The target is the PPC domain-containing protein from Gammaproteobacteria, possibly a single domain of it. The binder is a nanobody of 120 residues, which reaches its target mainly through three loops, CDR1, CDR2 and CDR3.

Target sequence: MNSKEMGSGPVLVVGYQAGSDCGGLSESNLSADKGNWLHYSVEVPAGMSSLQVNIAGGSGDADLYVREGSQPTLSSYDCRPWVDGNEESCSIDNPAATSWHISIYGYSDFSGVSLNAQWQP

Starting nanobody: QVQLQESGGGLVQPGGSLRLSCTASESISSFNAVGWYRQISGKERELVARILRGFRETDYSDSVKGRFTITRDNTKNTVYLQMNSLKRGDTAVYYCNAESFSGGKFRSIWGQGTQVTVSS

Modelled complex:
């Protein structure tokens, strides 16, 4: 974006763009054995009002972990839904403009699980 | 607002024992996880022991297994950490933590911390 909108001439904007679009990560048909992890990350732009992360579907018991800036562990996280089964979500208001790490842990063997992570202005 | 109040920290010699208490301002059975973390100087806060609301799960870090025991008394809204055979490496600030997930929102609540010092 380098054009001006109103006024008598174009306006040049120089610098990093604040995110005006949704973005994120989508994975399907995920599987892991008990005790194993799947690790993902997204870079959230500045100025987002929310980051929504959910897992759903499949069989087994997968646990969702979300952490700002670093990979989660079993005891270090910013959000860990305490819900049985594979229907789990984390909602982060006004997420920091940095990496967000999203991990899925096999509480028991799981398969067919979907992951969706999406930020919005 | 839920509050957690810790007590029982102090100075103890190696090989000694202490019991930490954490009393919640609401029922501890309403939380999904309640337990103890510690912060050793210069390190990240780490799990010590916790009770998961599933009634049958207790987590201990490997460094404390066999020496520390977590218990709860729901009638007193209190979680205890019995610490036996204390070592100098157990010196840390110990924090009570309670976590819940309700209405789609994750909540984590921390106590103020209590100092445990193992020194001769």
């Amino acid at each position: 974006m380098n054009s001006k909108e109103m006024g008598s001439g174009p306006v040049l904007v120089v610098g990093y763009q604040a995110g005006s679009d949704c973005g994120g990560l989508s994975e399907s048909n995920l599987s892991a054995d008990k005790g194993n992890w799947l690790h993902y990350s997204v870079e959230v732009p500045a100025g987002m009002s929310s980051l929504q992360v959910n897992i759903a579907g499949g069989s087994g018991d997968a646990d969702l972990y979300v952490r700002e800036g670093s990979q989660p562990t079993l005891s270090s996280y910013d959000c860990r839904p305490w819900v049985d089964g594979n229907e789990e979500s984390c909602s982060i208001d006004n997420p920091a403009a940095t990496s967000w790490h999203i991990s899925i842990y096999g509480y028991s063997d799981f398969s067919g699980v979907s992951l969706n992570a999406q930020w919005q202005p | 607002q839920v509050q957690l109040q810790e007590s029982g920290g102090g100075l103890v010699q190696p090989g000694g024992s202490l019991r930490l208490s954490c009393t919640a301002s609401e029922s501890i059975s309403s939380f999904n996880a309640v337990g103890w973390y510690r912060q050793i100087s210069g390190k990240e806060r780490e799990l010590v022991a916790r009770i998961l609301r599933g009634f049958r799960e207790t987590d201990y870090s490997d460094s404390v297994k066999g020496r520390f025991t977590i218990t709860r008394d729901n009638t007193k809204n209190t979680v205890y950490l019995q610490m036996n055979s204390l070592k100098r490496g157990d010196t840390a600030v110990y924090y009570c933590n309670a976590e819940s997930f309700s209405g789609g929102k994750f909540r984590s609540i921390w106590g103020q911390g209590t100092q445990v010092t193992v020194s001769s």

The site poses a mixed chemical problem. At its centre the target shows a greasy, aromatic patch: W82, with Y77, P81 and V83 nearby. Around it lie acids (D61, D63, D84, D93), one basic residue (R80), and small polar residues such as S89 and S91. A good binder has to cover the grease and also satisfy the polar rim. At the start, the binder's N32, A33, L52, E99 and F106 all touch target W82, while its R50 hydrogen-bonds to target Y77 and to the backbone of L74. Every effect on binding described here, like every structure, comes from computer prediction and not from a laboratory test. Binder residues are numbered straight along the chain. Each mutant is built on the best design so far, the parent, and replaces it only if it is predicted to bind better.

The first mutant is F55->R + E99->Q + F101->Y + K105->R. In the parent, F55 (CDR2) has no steady contact; in CDR3, E99 hydrogen-bonds to target Y77 and W82, F101 rests on P81 and V83, and K105 forms a salt bridge with D93. Predicted binding improves over the parent, and this mutant becomes the new parent. R55 now pairs with the acids D63 and D84, Q99 keeps its predecessor's contacts, and Y101 adds hydrogen bonds to S89, while R105 only grazes D93. The new polar contacts probably help, but four substitutions arrive together and none can be credited alone.

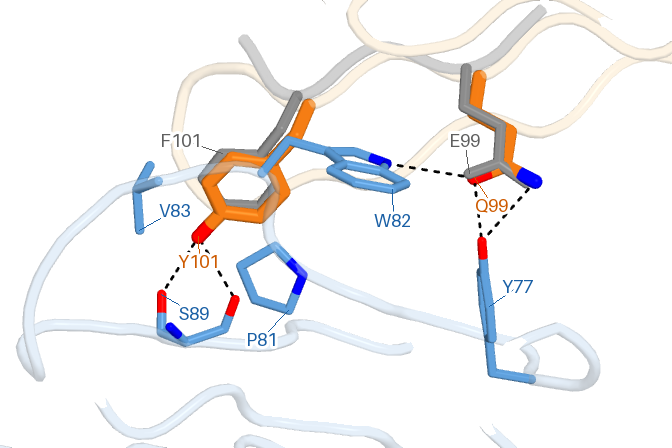
F101->Y and E99->Q beside target residues Y77, P81, W82, V83 and S89, with the old side chains in gray, the new ones in orange and the target in blue. Here and below, any dashes link polar atoms that lie close in one sampled model; the text goes by what most predictions agree on, which may be fewer bonds.

Next comes N32->K + R50->N + R55->K + Y101->F. N32 touches W82, R50 holds Y77 and the backbone of L74, R55 pairs with D63 and D84, and Y101 bonds to S89. Modelled binding goes down, and steeply; the parent stays. The model finds no placement it trusts, so the new contacts can't be read. One possible factor is that asparagine is shorter than R50 and lacks its charge.

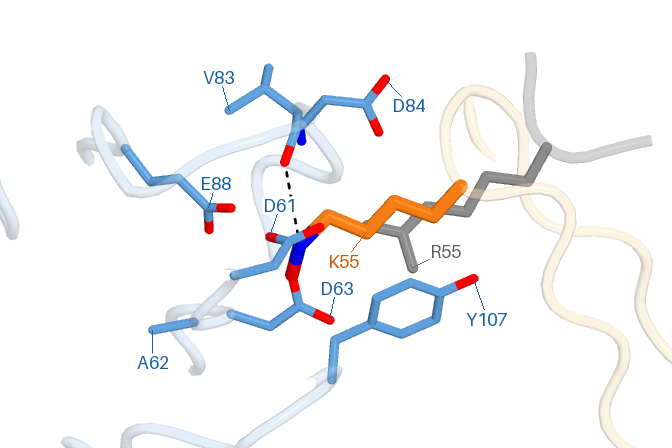
R55->K near target residues D61, D63, V83, D84 and Y107.

The mutant Y101->P + G104->S stays within CDR3. Y101 covers P81, W82 and V83 and hydrogen-bonds to S89; G104 lies loosely beside S89, C90 and S91. Predicted binding to the target is greatly reduced, and the parent is kept. The pose is again unreliable. Proline has neither the ring nor the hydroxyl of Y101, a likely cost, though G104->S may share the blame.

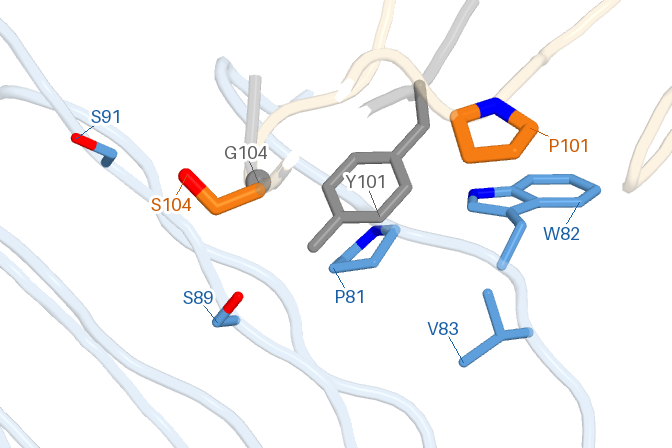
Y101->P and G104->S near target residues P81, W82, V83, S89 and S91.

R55->Y + R105->K trades away two arginines: R55, paired with D63 and D84 and resting on Y107, and R105, which only skims D93. The substitutions leave the predicted hold on the target about as it was, so the parent stands. Y55 now barely meets D84, while K105 makes a salt bridge with D93 and touches S91. A gain at one acid may offset a loss at the others.

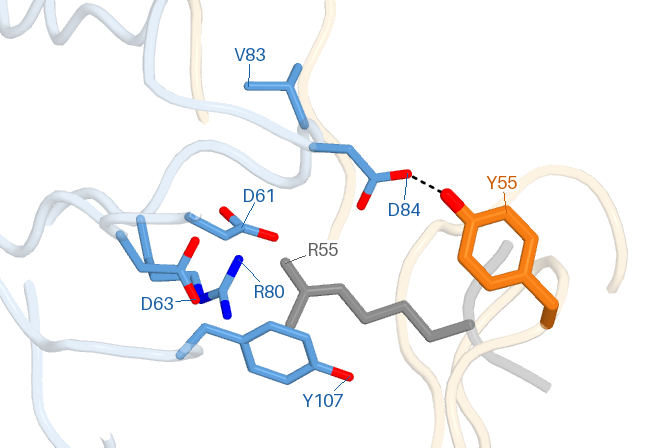
R55->Y near target residues D61, D63, R80, D84 and Y107.

R55->Y + Q99->E repeats the first of those substitutions but pairs it with a change at Q99, which hydrogen-bonds to Y77 and W82. Computed binding deteriorates versus the parent, which remains in place. E99 keeps the contacts of Q99, and the binder's R56 swings in to pair with D61 and D63. However, R50 loses its bond to the backbone of L74, and Y101 leaves W82. The acid at 99 is a suspect, since Y55 did no clear harm in the previous mutant, but the pair isn't separated here.

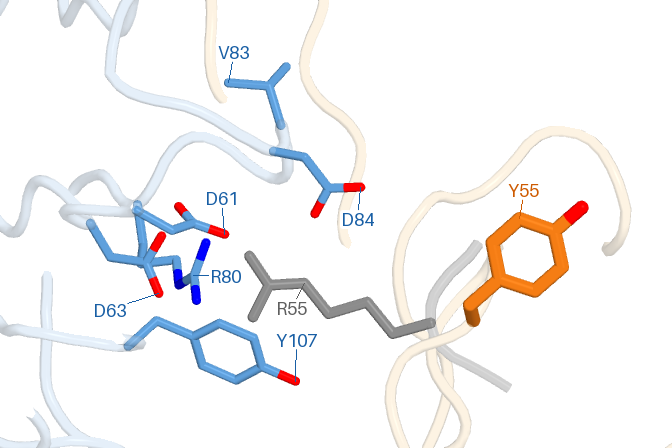
R55->Y, from the mutant that also carries Q99->E, near target residues D61, D63, R80, D84 and Y107.

Q99->R tests that CDR3 position by itself. Q99 sits against Y77 and hydrogen-bonds to both Y77 and W82. Predicted binding drops sharply, and the parent is unchanged. No dependable pose emerges. Arginine is longer and carries a charge, so it probably can't take glutamine's place beside the two aromatic residues.

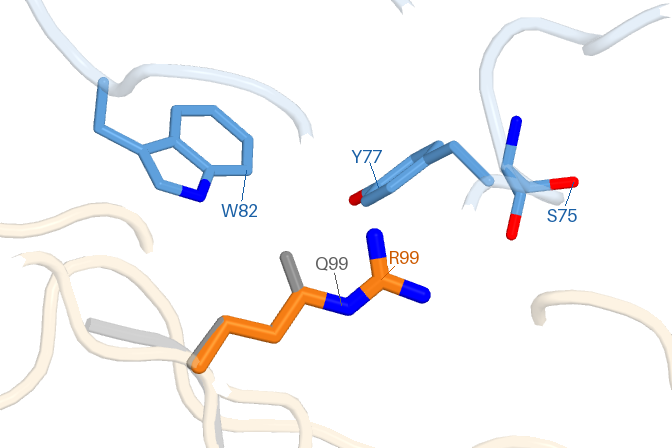
Q99->R, laid onto the parent's pose, near target residues S75, Y77 and W82.

L52->Y + F106->Y alters two greasy contacts. L52 (CDR2) touches W82; F106 (CDR3) spans Y77, D78, C79, R80 and W82. Binding to the target is predicted to be much reduced, and the parent carries on. With no trustworthy pose, the cause stays open: tyrosine is bulkier than leucine at 52 and more polar than phenylalanine at 106, and either change could hurt.

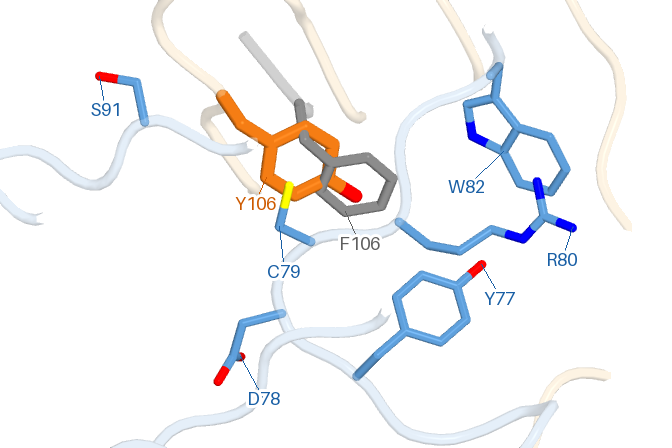
F106->Y near target residues Y77, D78, C79, R80 and W82.

Y101->I + F106->P removes two aromatic rings from CDR3: Y101, with its cover over P81, W82 and V83 and its bonds to S89, and F106, with its broad contact from Y77 to W82. The substitutions leave the modelled hold far looser than the parent's, and the parent remains. The complex can't be placed with confidence. Losing so much aromatic surface is a plausible reason, though the shares of the two changes are unknown.

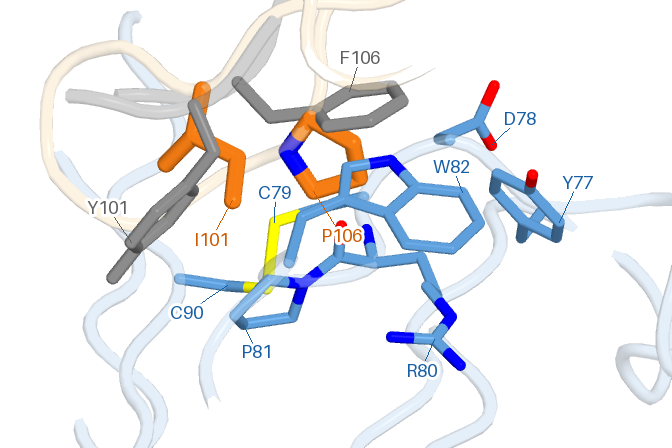
Y101->I and F106->P, laid onto the parent's pose, near target residues Y77, R80, P81 and W82.

A33->G is the smallest of trims. A33, in CDR1, rests its methyl group on W82. Predicted binding deteriorates badly versus the parent, which is retained. The model can no longer settle the complex. Glycine has no side chain to offer W82 and makes the loop more flexible, and that may be enough.

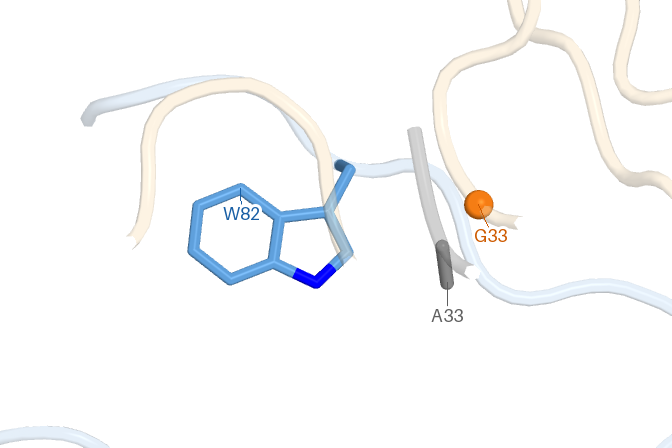
A33->G near target residue W82.

R55->F returns position 55 to the residue it began with, giving up the salt bridges to D63 and D84 and the contact with Y107. Predicted binding stays put, and the parent is kept. F55 has no steady partner on the target. The contacts alone don't explain why losing charged pairs costs so little; perhaps these pairs, at the rim, add little overall.

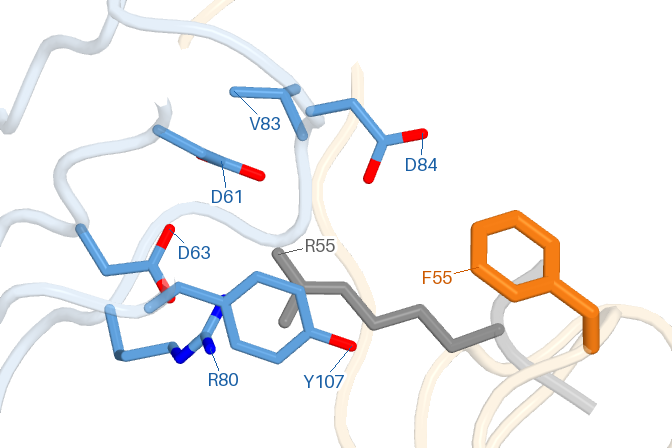
R55->F near target residues D61, D63, R80, D84 and Y107.

Q99->V puts a greasy side chain where Q99 hydrogen-bonds to Y77 and W82. Binding is predicted to be severely reduced, and the parent holds its place. Again there is no reliable pose. Valine can contact an aromatic ring but can't form the side-chain hydrogen bonds, which is the likely shortfall.

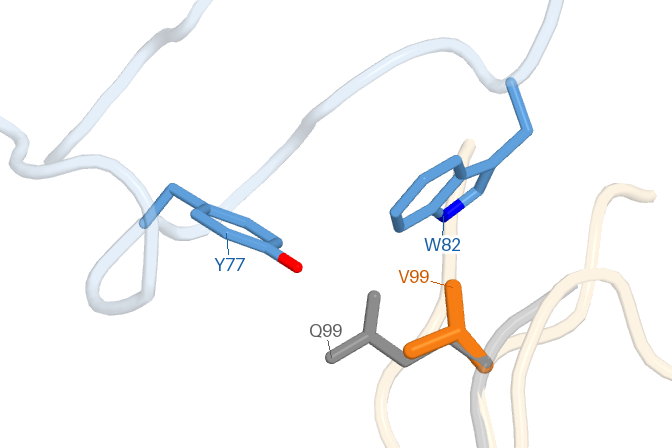
Q99->V, laid onto the parent's pose, near target residues Y77 and W82.

N32->I + R55->E + G104->Y + F106->W changes all three loops. N32 touches W82, R55 pairs with D63 and D84, G104 sits lightly by S89, C90 and S91, and F106 covers the stretch from Y77 to W82. The substitutions leave the computed hold much looser, so the parent persists. No credible pose is found. E55 would place a negative charge near two acids, one likely fault among four changes that can't be told apart.

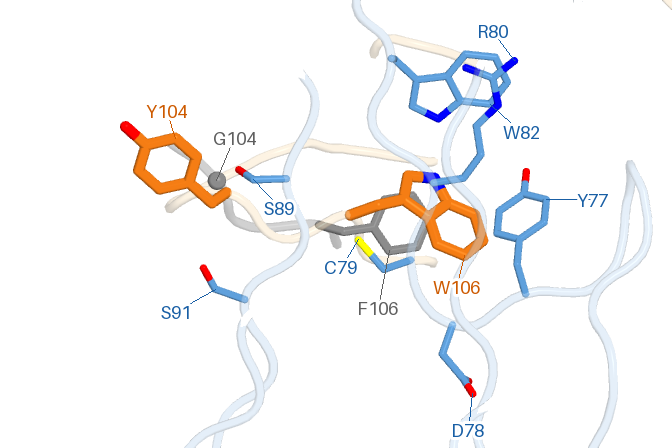
F106->W and G104->Y, laid onto the parent's pose, near target residues Y77, R80, W82, S89 and S91.

Y101->F removes a single hydroxyl, the group that lets Y101 hydrogen-bond to the side chain and backbone of S89. Modelled binding deteriorates versus the parent, which stays. F101 still lies on P81, W82 and V83, but both bonds to S89 are gone, and R55 loses its salt bridge with D63. With the ring contacts intact, the missing hydroxyl is the probable cause.

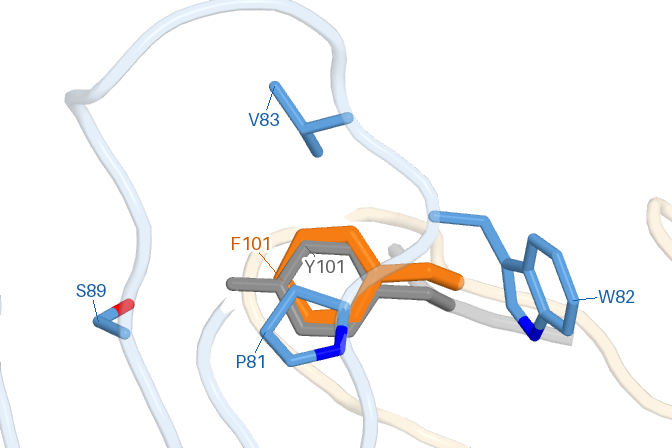
Y101->F near target residues P81, W82, V83 and S89.

N32->R + Q99->N changes N32, which touches W82, and Q99, which hydrogen-bonds to Y77 and W82. Predicted binding goes down a long way, and the parent is kept. The pose can't be trusted. Asparagine has the same amide as glutamine on a shorter arm, so it may fall short, but the bulky charge at 32 could equally be at fault.

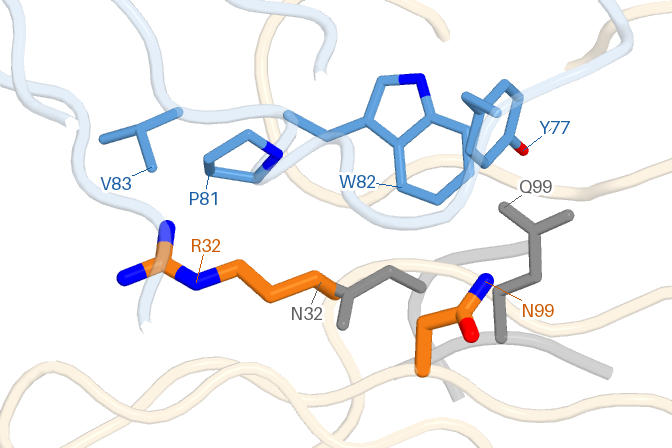
Q99->N and N32->R near target residues Y77, P81, W82 and V83.

L52->A shortens the greasy side chain that L52 lays on W82. Binding to the target is predicted to be heavily reduced, and the parent remains. A52 still touches W82, yet the whole pose shifts: Y101 leaves W82, and the binder's Y37 loses its hydrogen bond to the backbone of S75. Alanine probably fills too little space to hold the binder in position.

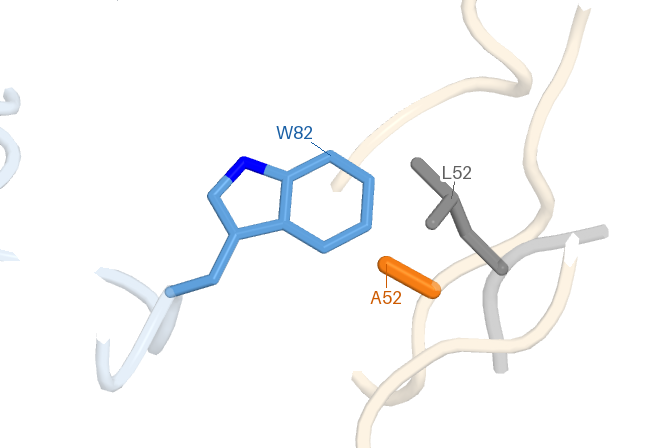
L52->A near target residue W82.

G54->Y adds a large side chain in CDR2, where G54 has no steady contact. The substitution leaves the predicted hold tighter than the parent's, and the mutant becomes the new parent. Y54 hydrogen-bonds to R80 and covers W82, V83 and D84; E57 gains a hydrogen bond to Y107, while Y101 gives up W82. An aromatic ring with a hydroxyl probably suits this mixed patch.

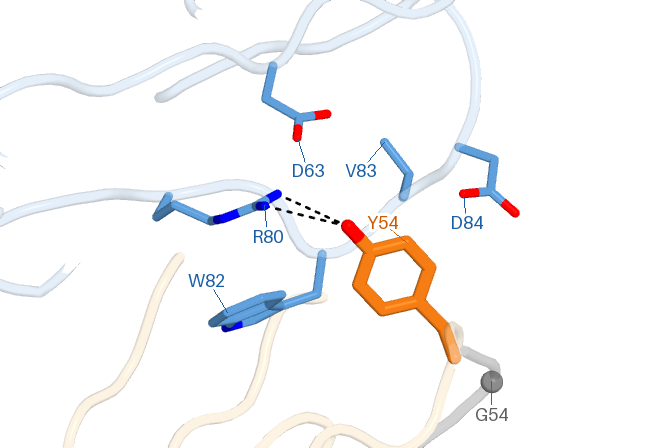
G54->Y near target residues D63, R80, W82, V83 and D84.

L52->I + G103->S reshapes the side chain on W82 and adds a small polar group at G103, which has no steady contact. Predicted binding improves over the parent, and this mutant takes its place. I52 still rests on W82, S103 touches nothing steadily, and Y37 loses its bond to the backbone of S75. These contacts don't explain the gain, and the two substitutions can't be separated.

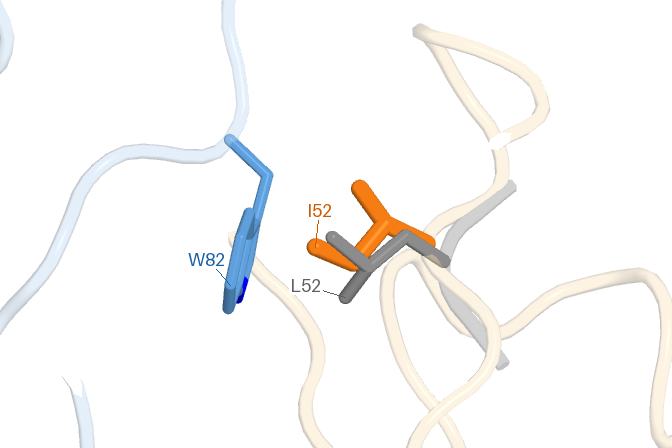
L52->I near target residue W82.

This last mutant is the best design overall, and its predicted binding is far better than that of the starting nanobody.

Final nanobody: QVQLQESGGGLVQPGGSLRLSCTASESISSFNAVGWYRQISGKERELVARIIRYRRETDYSDSVKGRFTITRDNTKNTVYLQMNSLKRGDTAVYYCNAQSYSSGRFRSIWGQGTQVTVSS

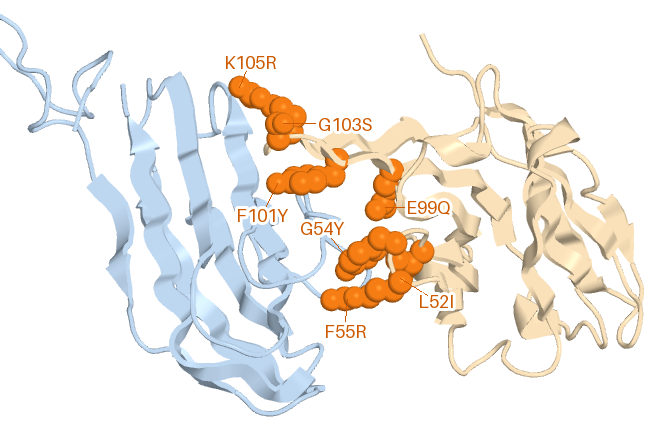
The whole final complex, with the target in pale blue, the binder in pale orange and the side chains that differ from the start as orange spheres.

What the predictions favor here is a binder built around target W82. Position 33 needs at least alanine's methyl group; glycine fails alone. Position 52 needs a mid-sized greasy side chain: leucine and isoleucine serve, alanine is too small, and tyrosine fails, though only in company. Position 54 rewards tyrosine, which reaches both W82 and R80.

In CDR3, position 99 favors a neutral side chain that can hydrogen-bond to Y77 and W82. Glutamine does this; arginine and valine each fail alone, while glutamate and asparagine do poorly only alongside other changes. Position 101 wants tyrosine, for its ring on P81 and V83 and its hydroxyl on S89. Position 106 is best left as phenylalanine, since tyrosine, tryptophan and proline all appear in failing mutants, though never alone.

The acidic rim is more forgiving. At 55, arginine can pair with D61, D63 and D84, yet phenylalanine does about as well; glutamate is a poor bet by charge, though it was never isolated. At 105, lysine and arginine both seem usable opposite D93. Changes at 32, 50 and 104 appear only in mixed mutants that fail, so caution there is sensible but unproven. Above all, avoid trimming the contacts on W82 or losing the hydrogen bonds around it.